Scientist: The target is a UTRA domain-containing protein from Hyphomicrobiales: MPVEIDRPVAGDEVVLLERTTPQRYREWLIALTGGIEGVPAEIRNRIPAPEEELKTLLARMLPGDELWLARSRRFEPTALIGNRGIAVVRNGHAVWYRIGMHH

The starting design is a 78-residue minibinder: MTEFEKLSIILDEWYKKKLKEAKSLKESINVINLFYALAIGVLGSLIPDEKLKDDFIRGQEEAQEKDLKEIIEKYKKQ

Modelled complex:
Amino acid sequence: MPVEIDRPVAGDEVVLLERTTPQRYREWLIALTGGIEGVPAEIRNRIPAPEEELKTLLARMLPGDELWLARSRRFEPTALIGNRGIAVVRNGHAVWYRIGMHH
Amino acid sequence: MTEFEKLSIILDEWYKKKLKEAKSLKESINVINLFYALAIGVLGSLIPDEKLKDDFIRGQEEAQEKDLKEIIEKYKKQ
Repeated sequence: MPVEIDRPVAGDEVVLLERTTPQRYREWLIALTGGIEGVPAEIRNRIPAPEEELKTLLARMLPGDELWLARSRRFEPTALIGNRGIAVVRNGHAVWYRIGMHH
Repeated sequence: MTEFEKLSIILDEWYKKKLKEAKSLKESINVINLFYALAIGVLGSLIPDEKLKDDFIRGQEEAQEKDLKEIIEKYKKQ
């Protein structure tokens, strides 16, 4: 079985935060890490487009699916519990989830 | 030297510096998460073979988990 960073989830395993796009997801993660200004230009200039980075997740979408910012149900970031990520939502329920950040 | 090797060296040197400069567990976790996101996104994009790329990504995720556990343990000992 191939190892997938995109994992199937039941709808109650994650909490949906807001609808998003690949670009807004990228911006959200950058803000959460404190920004990328200190990253060397040689690295910053090679960051893939948000859509390319998410291409396997996007390929799982069916017509009518949405992308949502999401978090793990157990979520206490000051206690270093949980994660944040992006979900494919189908008929109002998360069906795929990719972790973007561990806490 | 390959582009992969050049960027890997640049990114690794940045990582070591940022971890030394970090002043809290929170800052260290942010540096670790950012480093591995960049390694997967940038270095991974330079691997043309999809199977090798998937193996590289898996290795980075395992290393990320290890680094996070180690930094959490470090701060527990203070």

Where do they meet?

Colleague: Binder helices 1 and 2 cover a hydrophobic patch formed by target Val39, Pro40, Ile43 and Ile47, with Arg46 alongside. Helix 2 also reaches target Leu80 and His102, while helix 3 lies by target Val3. All structures and outcomes here are computed, so the verdicts reflect predicted interface scores and no measured affinity.

Scientist: What does I10A do in helix 1?

Colleague: It scores about level with the start, which remains the baseline. Ile10 rests on target Pro40, Glu42 and Ile43, whereas alanine reaches only Glu42. That extra packing appears dispensable.

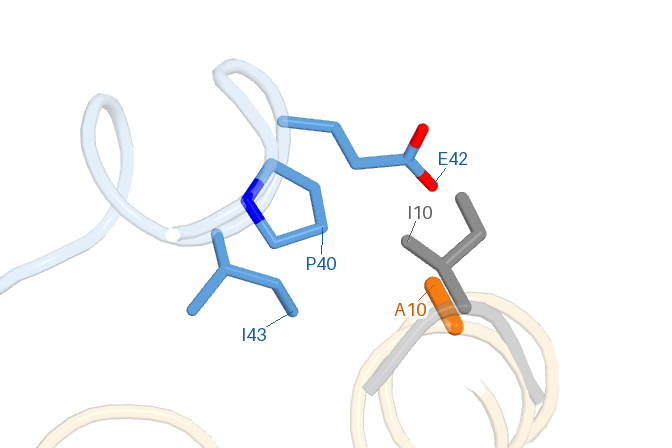
I10A beside target Pro40, Glu42 and Ile43, with the old side chain gray, the new orange and target residues blue. Each close-up shows one of several predicted models, with close polar atoms joined by dashes; the text goes by what most predictions agree on, which may be fewer bonds.

Scientist: And L46F in helix 2 with R58Y in helix 3?

Colleague: Predicted affinity is essentially unchanged, so neither is kept. Phe46 presses on target Arg46, which leucine only grazes, and Tyr58 adds target Met1 to the existing Val3 contact. The rings bring no evident net benefit.

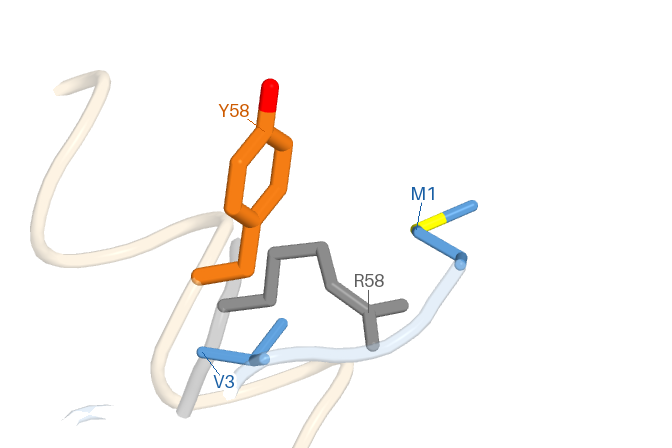
R58Y with target Met1 and Val3.

Scientist: What about I29K in helix 2 with Q60A in helix 3?

Colleague: This variant is superior by the score and becomes the baseline. Lys29 keeps isoleucine's contact with target Leu80, then extends to His103 and hydrogen-bonds to its backbone. Binder position 60 has no stable contact either way. Lysine offers the visible explanation, but the pair shares the credit.

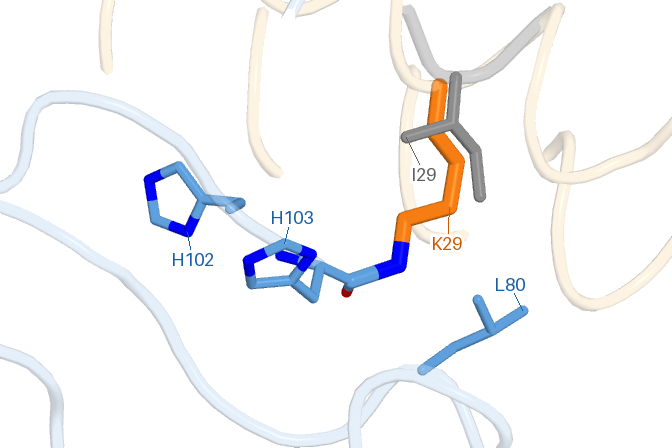
I29K with target Leu80, His102 and His103.

Scientist: What happens with K29S?

Colleague: The score hardly moves, and Lys29 stays. Serine still touches target Leu80 but gives up His103, suggesting that lysine's hydrogen bond is optional.

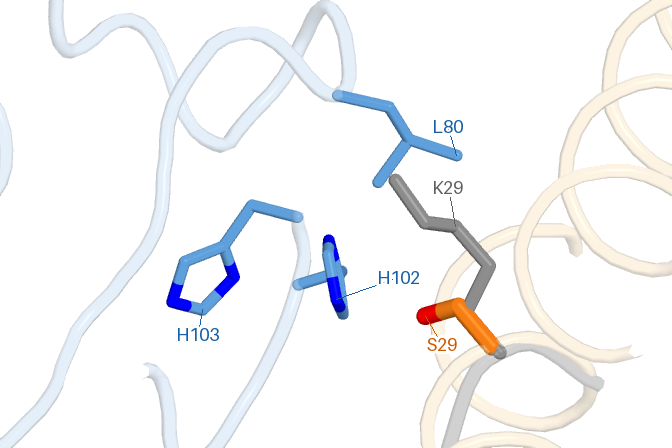
K29S with target Leu80, His102 and His103.

Scientist: How about A37L in helix 2 with E61F in helix 3?

Colleague: Predicted affinity rises, and both join the baseline. Leu37 reaches target Leu29 and Ile30, where alanine makes no lasting contact. Phe61 lies against target Ile99 and His102, whereas glutamate touches Ile5. Burying more hydrophobic surface plausibly helps, though either mutation could be responsible.

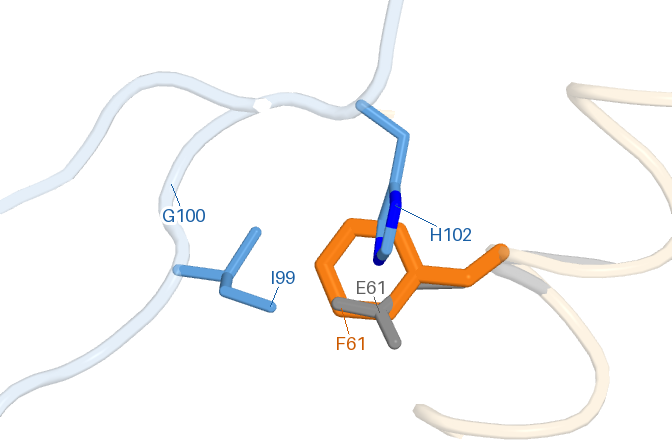
E61F with target Ile99, Gly100 and His102, the old binder overlaid on the new pose.

Scientist: And L38K with V42A, both in helix 2?

Colleague: That variant scores far below the baseline and is dropped. Leu38 nestles against target Val39, Ile43 and Ile47, but lysine retains only Ile47. Ala42 loses valine's packing against target Arg46 and Ile47. Thinning this hydrophobic cluster while introducing a charge is the likely cost.

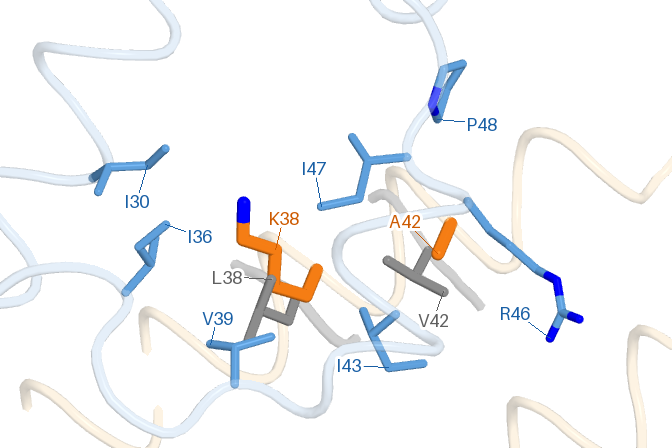
L38K and V42A amid target Val39, Ile43, Arg46 and Ile47.

Scientist: What does E3G do in helix 1?

Colleague: It is expected to be a weaker binder, so Glu3 stays. Glutamate forms a salt bridge with target Arg46, and glycine has no side chain to replace it. Glycine may also loosen the helix.

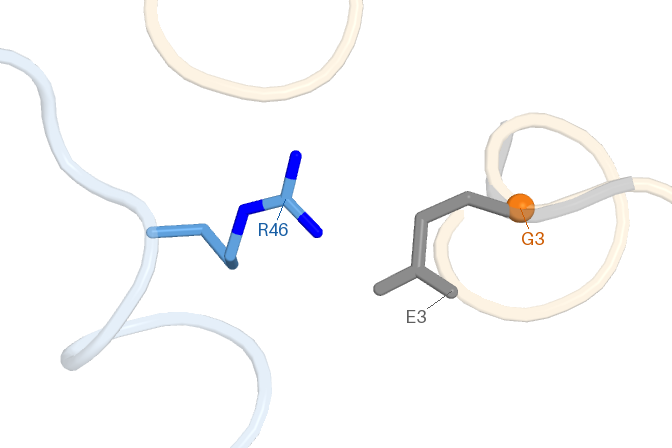
E3G opposite target Arg46.

Scientist: And Q64R in helix 3?

Colleague: It scores above the baseline and replaces it. Glutamine merely brushes target Met101 and His102. Arginine lies against His102 and hydrogen-bonds to the backbone of target Ile99 and Gly100. Its length and hydrogen-bond donors seem well suited to that strand's carbonyls.

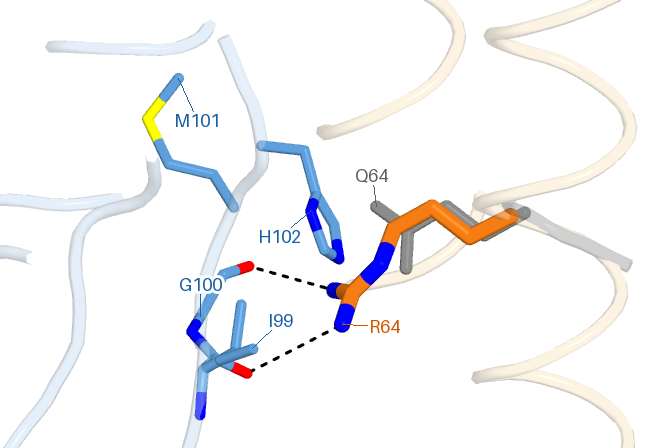
Q64R along target Ile99 to His102, the old binder overlaid on the new pose.

Scientist: What about L38A?

Colleague: Predicted affinity falls, and Leu38 is retained. Alanine loses target Val39 and Ile47 and scarcely reaches Ile43. Binder Leu34 and Val42 pick up contacts on the patch, apparently without making up for the missing bulk.

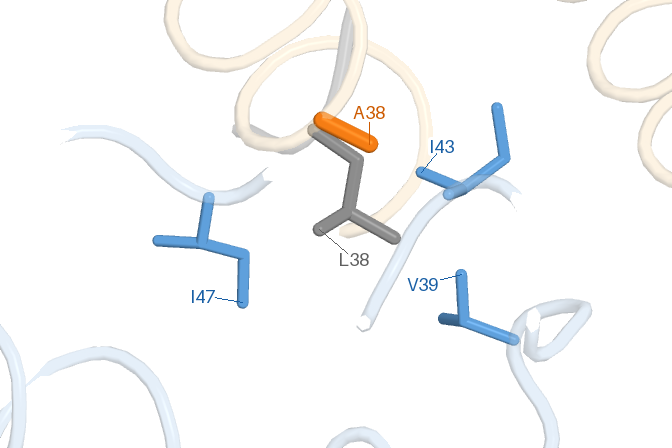
L38A facing target Val39, Ile43 and Ile47.

Scientist: How does E62Q fare in helix 3?

Colleague: It roughly ties with the baseline, which stands. Both side chains touch target Val3, so the charge seems unimportant here.

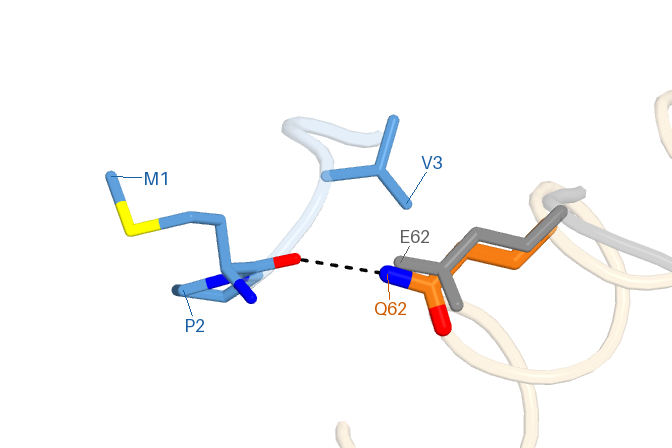
E62Q near target Met1, Pro2 and Val3.

Scientist: And L34I with L37F in helix 2?

Colleague: The pair is inferior by the score and is set aside. Ile34 settles against target Thr33 and Ile36, which leucine only skims. Phe37 trades target Leu29 for Arg26, Ile30, Ile47 and Glu53, while binder Leu7 loses target Arg46. The ring might fit awkwardly, but the contacts alone don't explain the decline.

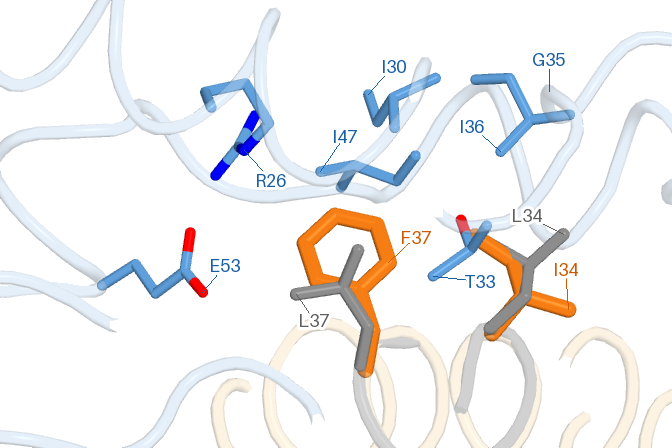
L34I and L37F with target Arg26, Ile30, Thr33, Ile36, Ile47 and Glu53.

Scientist: What about S45Y in helix 2 with L68Q in helix 3?

Colleague: Together they score below the baseline, and neither is kept. Tyr45 preserves serine's contact with target Pro48 and adds hydrogen bonds to the backbone of Glu52 and Glu53. Gln68 still touches target His102, though it is more polar than leucine. Binder Leu7 and Phe61 lose target Arg46 and Val3, respectively, which may outweigh the new bonds.

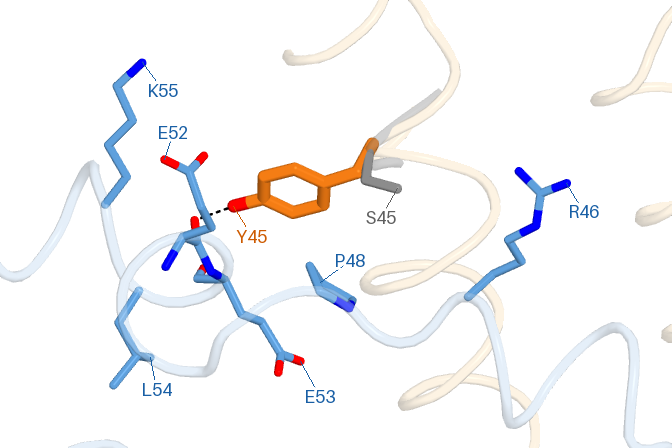
S45Y beside target Pro48, Glu52 and Glu53.

Scientist: And L37H with V42L?

Colleague: Predicted affinity falls sharply, so the baseline holds. His37 keeps target Leu29 and adds a hydrogen bond to Glu53. Leu42 exchanges target Ile47 for Ile43 and Pro48, while binder Leu38 loses target Ile43. The larger residue may crowd the cluster, though histidine's polarity could also hurt.

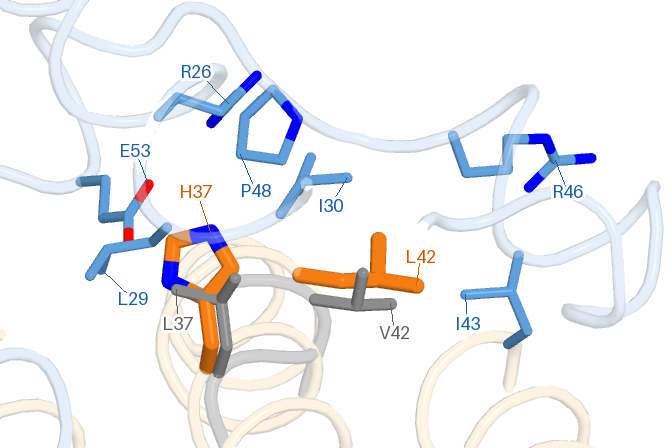
L37H and V42L with target Leu29, Ile43, Arg46, Pro48 and Glu53.

Scientist: What comes of L37A with R64M?

Colleague: The variant is expected to bind more weakly and is not adopted. Ala37 cannot reach target Leu29. Met64 stays against target His102, but cannot donate arginine's hydrogen bonds to Ile99 and Gly100. Either loss could matter.

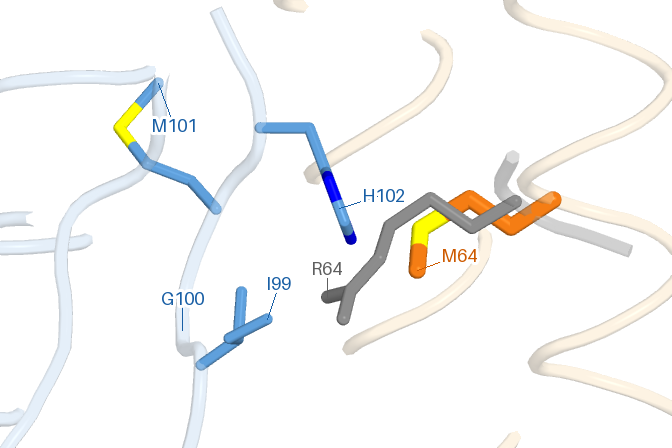
R64M along target Ile99 to His102.

Scientist: And L38G with E62I?

Colleague: They are far inferior by the score, and both are discarded. Gly38 gives up nearly all of leucine's packing, while Ile62 touches target Val3 just as glutamate does. Given the alanine result, an emptied position 38 is the likelier cause, although this pair doesn't isolate it.

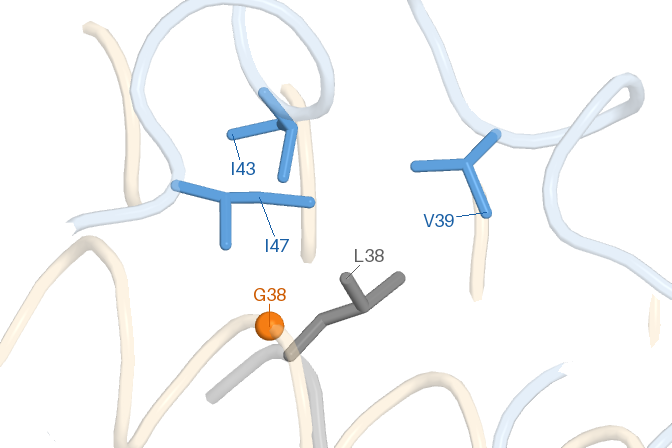
L38G facing target Val39, Ile43 and Ile47.

Scientist: What does K29E do?

Colleague: It scores far below the baseline, so lysine remains. Glutamate still touches target Leu80 and His103, and even hydrogen-bonds to His103, though the backbone bond goes. Since serine does without that bond on an earlier baseline, negative charge is the more plausible problem. His103 ends the modelled chain, so its terminal carboxylate might repel glutamate.

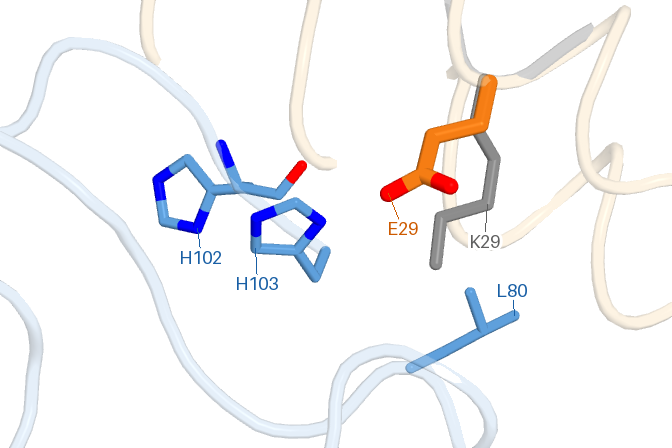
K29E with target Leu80, His102 and His103.

Scientist: And L34I with R58K?

Colleague: Predicted affinity falls, leaving the baseline in place. Ile34 again meets target Thr33 and Ile36. In this baseline, Arg58 hydrogen-bonds to the backbone of target Val3 and leans on Ile5. Lysine swaps those for packing on Val3 and a salt bridge with target Glu4. That may be a poor trade, but L34I never appears alone and could be responsible.

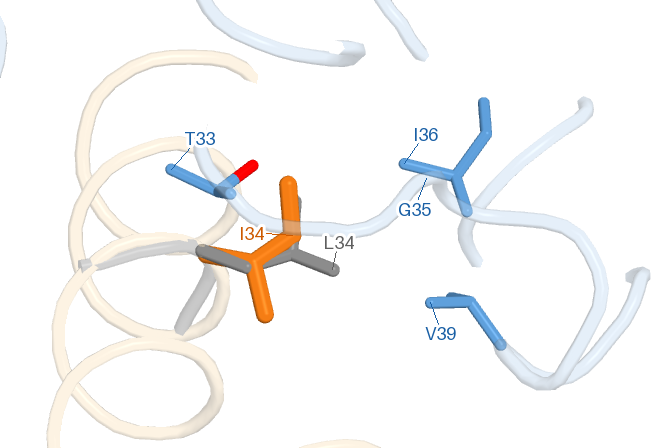
L34I beside target Thr33, Gly35, Ile36 and Val39.

Scientist: Which design comes out best overall?

Colleague: The one carrying I29K, A37L, Q60A, E61F and Q64R: MTEFEKLSIILDEWYKKKLKEAKSLKESKNVINLFYLLAIGVLGSLIPDEKLKDDFIRGAFEAREKDLKEIIEKYKKQ

It scores far above the start, with a confidently predicted interface in which binder Phe61 now rests on target Val3 and Ile5.

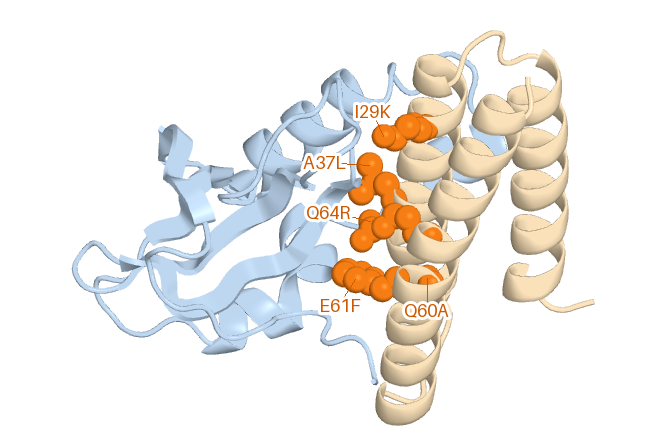
The whole final complex, target pale blue and binder pale orange, with side chains that differ from the start as orange spheres.

Scientist: So what does this target want from a binder?

Colleague: The predictions favor close hydrophobic packing on target Val39, Ile43 and Ile47, supplied by binder Leu38 and probably Val42. Binder Leu7, Leu11 and Trp14 also cover the patch, though they are never varied. Around it, the predictions favor Glu3 opposite target Arg46, and Arg64 bonding to the backbone of target Ile99 and Gly100. Binder Leu37 and Phe61 help as a pair, while positions 10 and 62 tolerate the substitutions tried alone.

They disfavor shrinking Leu38, removing the Glu3 salt bridge or placing an acid at binder position 29, where lysine or serine is acceptable. With less certainty, they argue against resizing Val42, replacing Leu37 or adding contacts at the expense of existing packing.